Client: The target is an FHA domain protein from *Butyrivibrio crossotus*, and the chain shown may be just one domain of it. The binder is a nanobody of 122 residues. Residues are counted straight along each chain, not by an antibody numbering scheme.
Target sequence: MDSESLNKRGYIEGIRGVYAGYIIELEQGEQLIIGSSGSEANLVIRSDNVSSMHCVITCNGIVGSYIVTDFSKEGTYLSDGTRLSYGNPAIVPANTIVYIGDIENAFKVR
Starting nanobody: QVQLQESGGGLVQAGGSLRLSCAASGNISSIRSMGWYRQAPGKEREFVASILRNGLIIYADSVKGRFTISRDNAKNTVYLQMNSLKPEDTAVYYCAVSTRLDLPPRESDHYWGQGTQVTVSS

Folding the sequences together gives this model.
């Protein structure tokens, strides 16, 4: 069994904003918590357009997809124009761009 | 109040590998992240990689796929495995720790090691 068939890690690339040019690595089950408050989030974006606990991203290493759950006032949006429903986990395929509040804070789930 | 000891630098040919180590001592319970920055001559210090206290790992895009950061919690030591080295990787590499998670890596204040020279010849 090769390591790619057991892909357990996710990679989230900062496309625009303060994390542009950075790659965040997630293990299976690990949560990326994006928000404007360091007491609530483990990836901090200080912006008026970002809630203190804005969204949570986890990877699904079995199928190479991600689960994104919005908890924001301002919205979490996908590159196809979809605004995620508050509190409802959404399956997001690899290579989708996720916007945090507005177009200036963008991440690509790989 | 946190002391950092780096090791593992040196001279290597392009395409080669090096492994850097950084051991932390002192008030280690306050550490929220451990990682590596580098500074080439005439350039500003730049982020390379870090491990946050919750295990989250962040890389600069320029090193992802070539560099791997890891941590030995029993030894309070962080490692940077550097593969496929390029002349552009030549720099003084600094071990860095932060007691704050509320700032992006490029804006964070850190306690710094003395640095270790990495030189990649073509």
Where do the two meet?

Consultant: Every structure and binding effect discussed here is a computer prediction, not a laboratory measurement. In the model, the nanobody's second loop, CDR2, lies along a target strand. The backbones of binder Ile57, Tyr59 and Asp61 hydrogen-bond with the backbones of target Glu25, Ile23 and Gly21. Around that strand, binder Phe47 and Ile58 rest on target Tyr22, and binder Leu56 covers target Ile24 and Leu32. The third loop, CDR3, adds a salt bridge from binder Asp102 to target Arg46. Its Pro104 and Pro105 lie against target Val18, Tyr19 and Tyr22, while the Arg106 side chain hydrogen-bonds to the backbones of target Val18 and Ala20. This design is the first reference.

Client: Take CDR3 first, with a double mutant: leucine 101 to isoleucine and proline 104 to glutamine. How does it fare?

Consultant: Predicted binding is much weaker, so the reference stands. Binder Leu101 has no steady target contact to begin with, whereas Pro104 touches target Val18 and Tyr19. The model finds no reliable placement for the mutant. Swapping a nonpolar proline for a polar side chain beside valine may hurt, but the two replacements are not separated here.

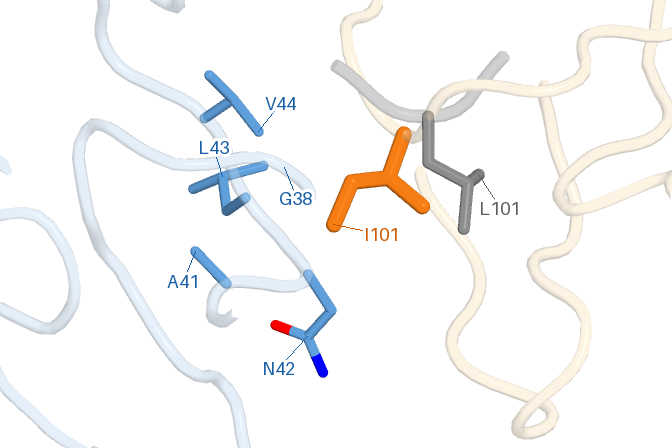
Leucine 101 to isoleucine, with the old side chain gray, the new one orange and target residues, including Asn42 and Val44, blue. Here and below, any dashes link polar atoms that lie close in one sampled model; the discussion ignores those that don't recur across predictions.

Client: What about leucine 103 to tyrosine, also in CDR3?

Consultant: This mutant ranks far worse, and the reference is kept. Binder Leu103 lies against target Arg46 in the reference. With tyrosine, no trustworthy pose emerges, so there are no new contacts to compare. The ring is bulkier than leucine, and the loop as it stands may not have room for it.

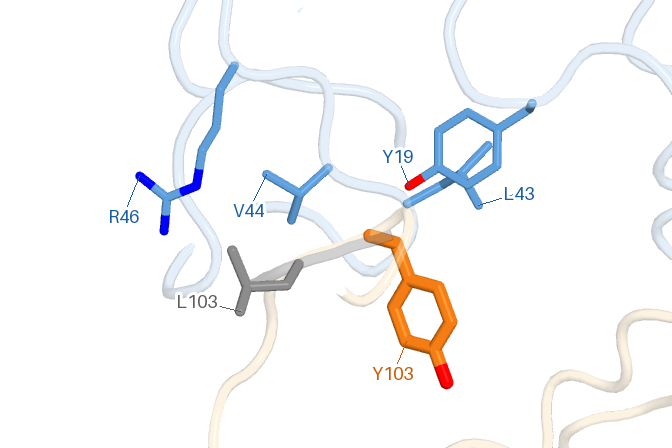
Leucine 103 to tyrosine, near target Tyr19, Leu43, Val44 and Arg46.

Client: And proline 105 to alanine?

Consultant: The modelled interaction gets weaker, and the reference is unchanged. Binder Pro105 covers target Tyr19 and Tyr22; the smaller alanine reaches neither, which plausibly costs nonpolar contact. Binder Arg106 also loses its contacts with target Val18, Ala20 and Tyr22. New contacts from binder Ile58 to target Ile24 and from binder Leu101 to target Val44 do not make up the difference.

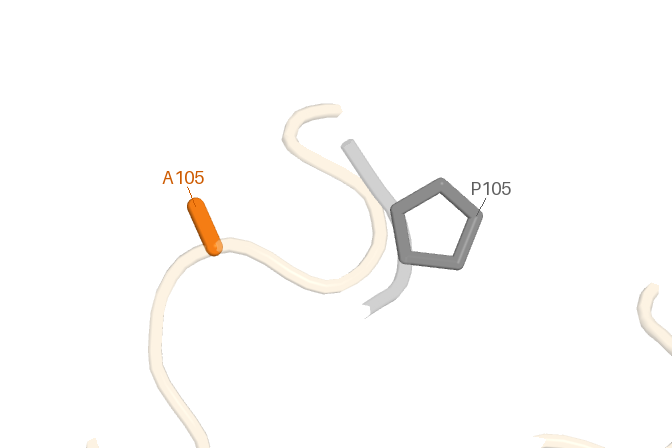
Proline 105 to alanine, with the old binder laid onto the new pose and no target residue close enough to be drawn.

Client: Next door, proline 104 to valine keeps the side chain nonpolar. What happens?

Consultant: It is far less likely to bind, by the model, so the reference remains. Binder Pro104 sits on target Val18 and Tyr19, and the valine version has no dependable pose. Since both side chains are nonpolar, polarity cannot be the reason. Proline's rigid ring may help hold the loop in shape.

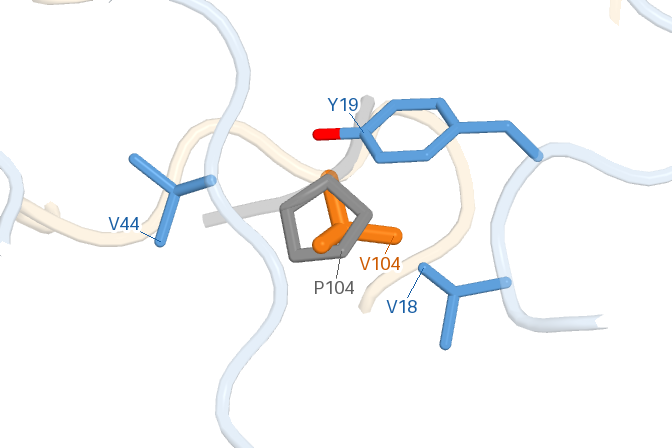
Proline 104 to valine, near target Val18, Tyr19 and Val44.

Client: Now the strand-pairing part of CDR2. Suppose isoleucine 57 to leucine is combined with tyrosine 59 to glutamate.

Consultant: That mutant is markedly inferior by the score and is dropped. In the reference, the backbones of binder Ile57 and Tyr59 pair with those of target Glu25 and Ile23. No convincing pose survives the double replacement. Losing tyrosine's large aromatic side chain may matter, though the pair leaves the blame unassigned.

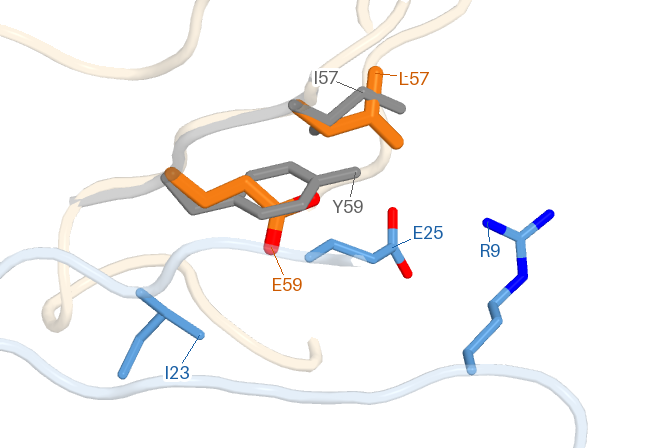
Tyrosine 59 to glutamate and isoleucine 57 to leucine, laid onto the earlier design's pose near target Arg9, Ile23 and Glu25.

Client: Between those two positions, how about isoleucine 58 to tyrosine?

Consultant: Predicted binding drops sharply, and the reference holds. Binder Ile58 rests on target Tyr22, within a largely nonpolar patch. The tyrosine mutant yields no pose worth trusting. The likeliest reason is size: the new side chain may be too big for the space that isoleucine fills.

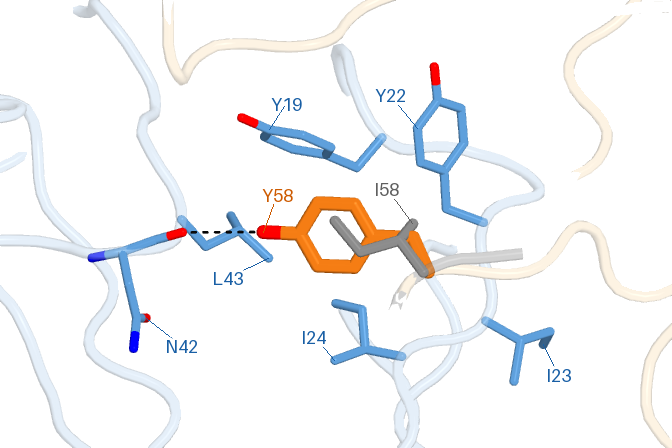
Isoleucine 58 to tyrosine, near target residues including Tyr19, Tyr22, Ile24 and Leu43.

Client: Back in CDR3, what does arginine 106 to glutamine do?

Consultant: It ranks worse than the reference, which stays in place. The arginine side chain hydrogen-bonds to the backbones of target Val18 and Ala20 and lies against target Tyr22. Glutamine makes no steady contact with the target. It is shorter and uncharged, so it may simply fail to reach.

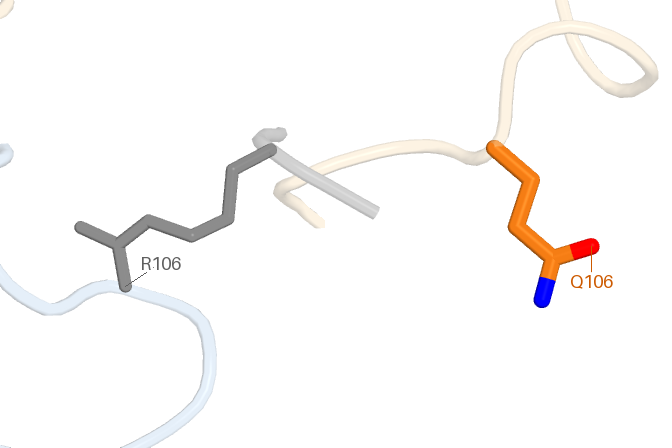
Arginine 106 to glutamine, with the old binder laid onto the new pose and no target residue close enough to be drawn.

Client: Leucine 101 to phenylalanine would put an aromatic ring at a position with no steady contact. Does the model favor it?

Consultant: No, the mutant is inferior by the score, and the reference carries on. Binder Phe101 does gain a contact with target Asn42. Elsewhere, binder Pro105 comes away from target Tyr19 and Tyr22, and binder Arg106 loses its hydrogen bond to the backbone of target Val18. The larger ring may shift the loop, trading several contacts for one.

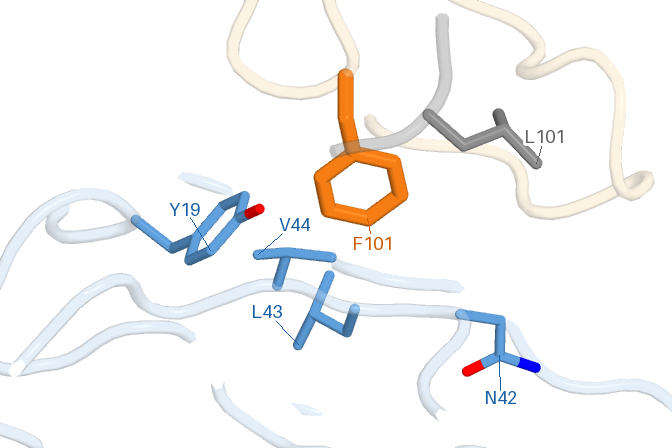
Leucine 101 to phenylalanine, near target Tyr19, Asn42, Leu43 and Val44.

Client: Consider a mutant spanning both loops: asparagine 54 to leucine in CDR2 and proline 105 to glutamate in CDR3.

Consultant: The model makes it much less likely to bind, and the reference is retained. Binder Asn54 only grazes target Asn42, while Pro105 covers target Tyr19 and Tyr22. The mutant has no reliable pose. One replacement puts a nonpolar side chain beside a polar asparagine, the other a charge beside two aromatic rings. Either could be harmful, and the result cannot say which.

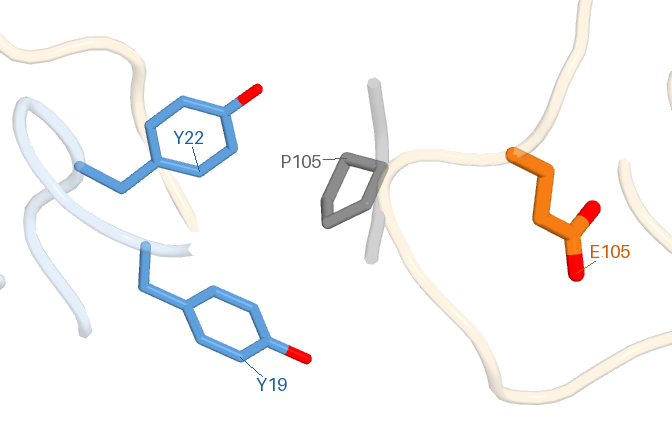
Proline 105 to glutamate, laid onto the earlier design's pose near target Tyr19 and Tyr22.

Client: Glycine 55, at the tip of CDR2, has no side chain. What if it goes to tyrosine?

Consultant: The mutant falls far below the reference, which is unchanged. Binder Gly55 makes only slight contact with target Glu30. With tyrosine there, the model cannot settle on a pose. A large ring where there was no side chain at all probably crowds this tight spot.

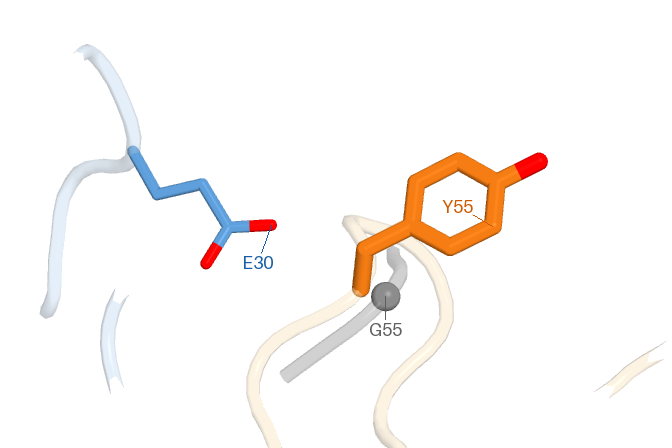
Glycine 55 to tyrosine, near target Glu30.

Client: Then a smaller side chain there, plus a change beside it: glycine 55 to leucine with leucine 56 to isoleucine?

Consultant: Predicted binding is weaker again, so the reference stays. Binder Leu55 now lies against target Glu27. Ile56 keeps target Leu32 but exchanges target Ile24 for Leu26, while binder Ile58 picks up Ile24. Binder Arg106 loses all its contacts. Placing a nonpolar leucine against a charged glutamate may gain little, but the contacts don't show which replacement does the damage.

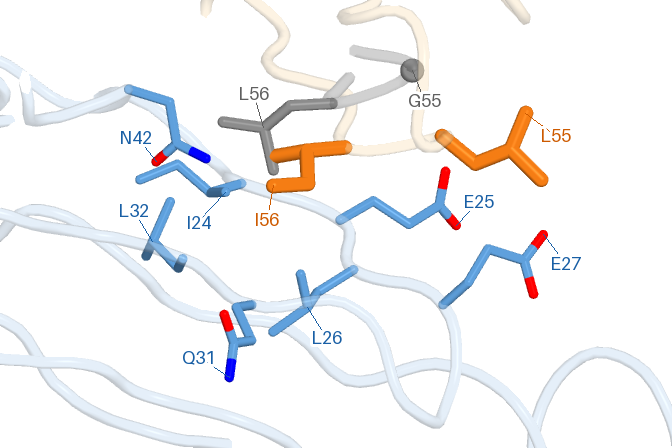
Leucine 56 to isoleucine and glycine 55 to leucine, near target residues including Ile24, Leu26, Glu27 and Leu32.

Client: Try isoleucine 57 to lysine together with proline 105 to alanine.

Consultant: This mutant ranks better and becomes the new reference. The backbone of binder Lys57 keeps its hydrogen bond with target Glu25. Ala105 loses the proline's contacts, and Arg106 again lets go of the target, while binder Ile58 gains target Ile24. Alanine 105 alone ranks worse against the same starting design, so the lysine probably matters, perhaps because its positive charge suits a stretch containing target Glu25 and Glu27. Lysine alone is untested, however, so the gain belongs to the pair.

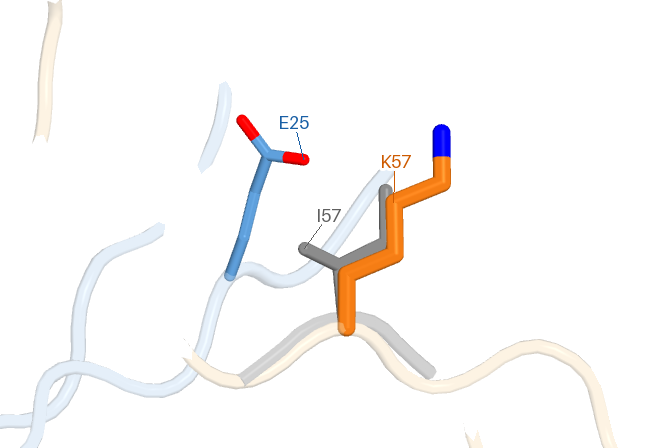
Isoleucine 57 to lysine, near target Glu25.

Client: With Lys57 and Ala105 in place, what about isoleucine 58 to arginine?

Consultant: The modelled interaction becomes much weaker, and the reference survives. Binder Ile58 now lies on target Tyr22 and Ile24, and the arginine mutant has no credible pose. A long, charged side chain is a poor match for that nonpolar surface. Tyrosine fails here too, so size may count as well as charge.

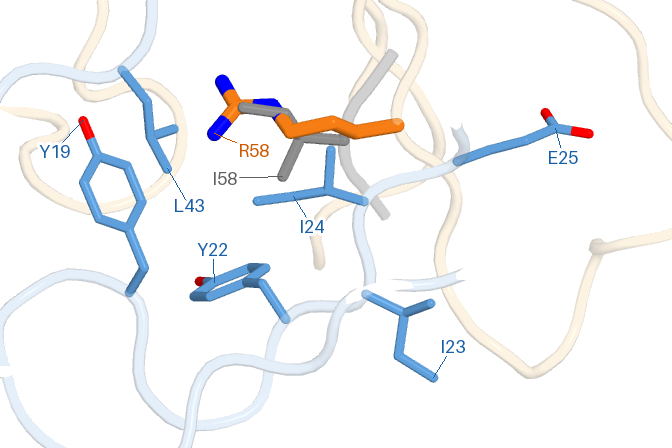
Isoleucine 58 to arginine, near target residues including Tyr19, Tyr22, Ile23 and Ile24.

Client: And asparagine 54 to serine?

Consultant: It is superior by the score, so serine 54 joins Lys57 and Ala105 in the reference. The contacts barely account for this: asparagine and serine both lie against target Asn42. Serine is smaller yet still polar, which may suit the spot slightly better, but that is a guess.

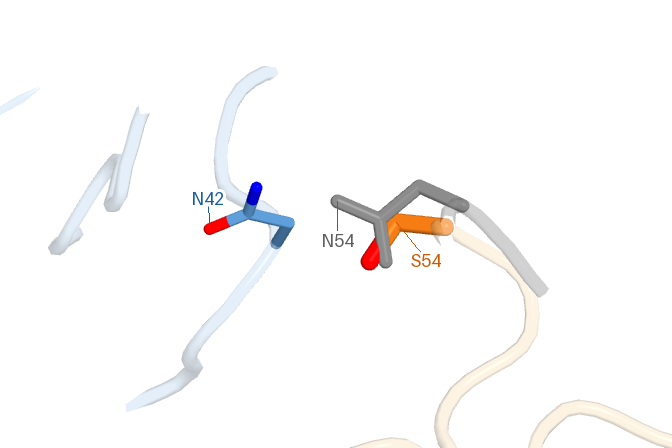
Asparagine 54 to serine, near target Asn42.

Client: Does position 57 need lysine, or would lysine 57 to asparagine serve?

Consultant: Asparagine ranks worse, and lysine stays in the reference. Here Lys57 forms a salt bridge with target Glu27, despite having the like-charged target Arg9 nearby. Asparagine keeps the backbone pairing with target Glu25 and adds a side-chain hydrogen bond to it, but the salt bridge is gone. Losing the positive charge is the plainest explanation.

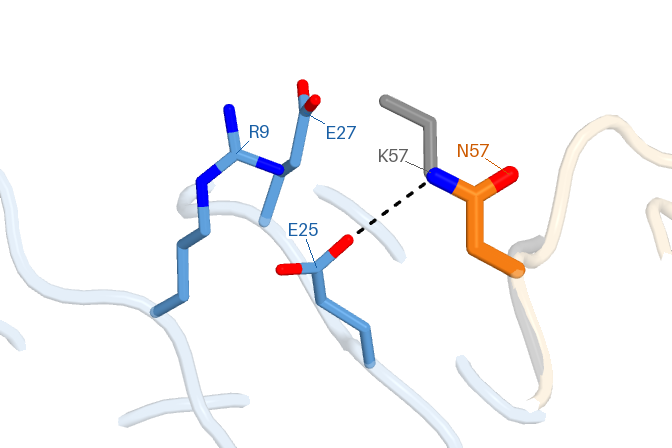
Lysine 57 to asparagine, near target Arg9, Glu25 and Glu27.

Client: Leucine 103 to tyrosine can be revisited on this changed background. What does the model say?

Consultant: It now ranks better and is carried forward. Leu103 only brushes target Tyr19 in this reference, whereas Tyr103 lies against target Val18 and Tyr19. The Ser54 side chain gains a hydrogen bond to the backbone of target Asn42, and the backbone of binder Pro104 gains one to target Tyr22. An aromatic ring offers more surface to these neighbors. The same replacement fails in the starting design, so its value depends on the background; the smaller Ala105 may leave more room, though nothing isolates that.

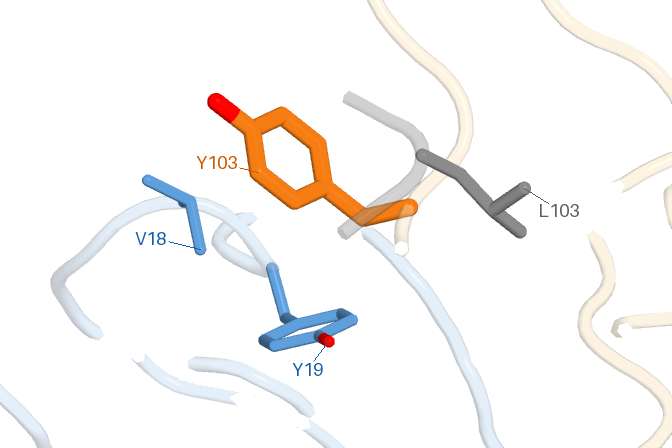
Leucine 103 to tyrosine on the changed background, near target Val18 and Tyr19.

Client: Proline 104 to valine also returns, this time with arginine 106 to histidine. Where does that land?

Consultant: It is less likely to bind, by the model, and the reference stays put. Val104 touches target Tyr19 but loses the contact with target Tyr22, including the backbone hydrogen bond. Binder Ser54 also loses its hold on target Asn42. Position 106 has no steady contact before or after, so the valine is the likelier culprit, again perhaps for want of proline's rigidity.

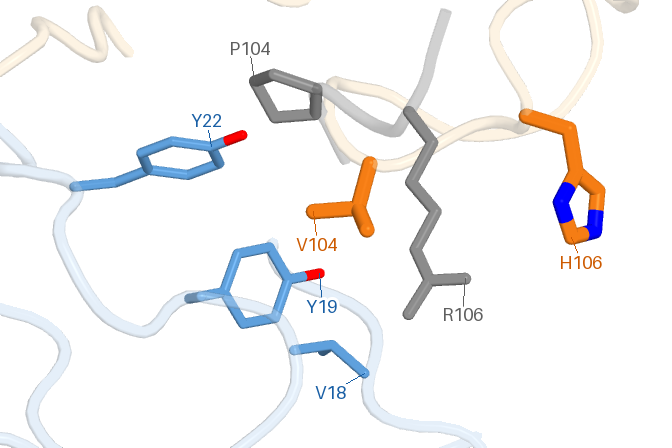
Proline 104 to valine and arginine 106 to histidine, near target Val18, Tyr19 and Tyr22.

Client: Finally, tyrosine 59 to glutamine with aspartate 102 to glutamate?

Consultant: Predicted binding is far weaker, and the reference stands. Gln59 keeps the backbone pairing with target Ile23, and its side chain touches Ile23 instead of target Glu25. Glu102 keeps the salt bridge with target Arg46 but leaves target Val44. Ser54 loses its hydrogen bond to target Asn42. So large a drop is not fully explained by these contacts; the lost aromatic ring at 59 may contribute, but the two replacements are not separated.

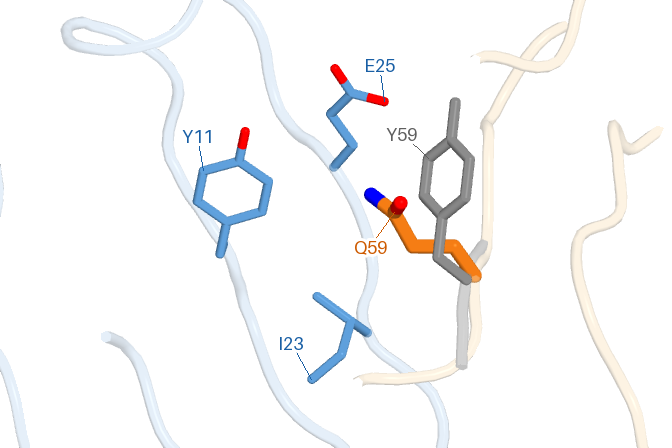
Tyrosine 59 to glutamine, near target Tyr11, Ile23 and Glu25.

Client: Which design comes out on top, and how does it compare with the start?

Consultant: The best is the reference carrying Ser54, Lys57, Tyr103 and Ala105. It ranks far better than the starting nanobody, and the model is confident of its interface, though real binding remains untested.
Final nanobody: QVQLQESGGGLVQAGGSLRLSCAASGNISSIRSMGWYRQAPGKEREFVASILRSGLKIYADSVKGRFTISRDNAKNTVYLQMNSLKPEDTAVYYCAVSTRLDYPARESDHYWGQGTQVTVSS

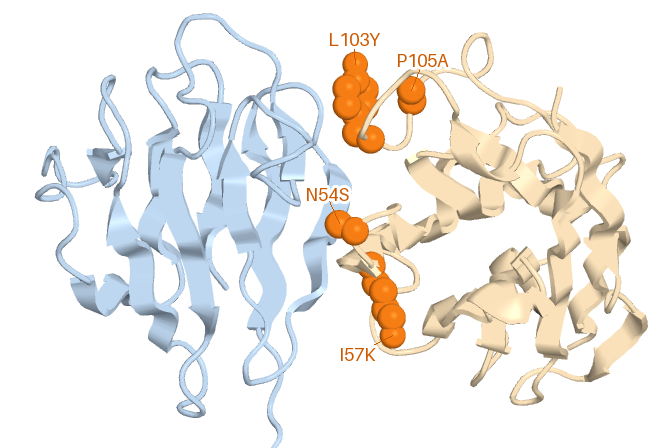
The whole final complex, with the target pale blue, the binder pale orange and the side chains that differ from the start shown as orange spheres.

Client: What, then, does this target want from a binder?

Consultant: The predictions favor a CDR2 strand that pairs with target Ile23 and Glu25 through the backbones of binder positions 59 and 57. Position 58 wants a compact, nonpolar isoleucine against target Tyr19, Tyr22 and Ile24; tyrosine and arginine both fail badly. Position 57 favors lysine near the target's glutamates. Its salt bridge to Glu27 is not among the final model's contacts, so the charge may help only loosely. Tyrosine 59 is best left alone, although both of its replacements are tested only in pairs.

At the loop's tip, position 54 favors a small polar serine beside target Asn42, and glycine 55 is best kept, since tyrosine fails alone and leucine fails in a pair. Leucine 56 covers target Leu32 and Leu43, and its one replacement, also paired, brings no gain.

In CDR3, proline 104 looks important: valine fails alone and in a pair, and glutamine fails in a pair. Tyrosine 103 suits target Val18 and Tyr19, but only on the later background. Aspartate 102 offers a negative charge to target Arg46; a longer glutamate keeps that salt bridge, yet appears in a losing pair. Alanine 105 works alongside Lys57 but not alone in the starting design, and glutamate there belongs to a failed pair. Leucine 101 and arginine 106 gain nothing from the changes tried, even though Arg106 makes no steady contact in the final model.

What the predictions disfavor is bulk or charge at position 58, side chains at position 55, and loss of the proline at 104. They also suggest retesting a failed replacement once its surroundings change.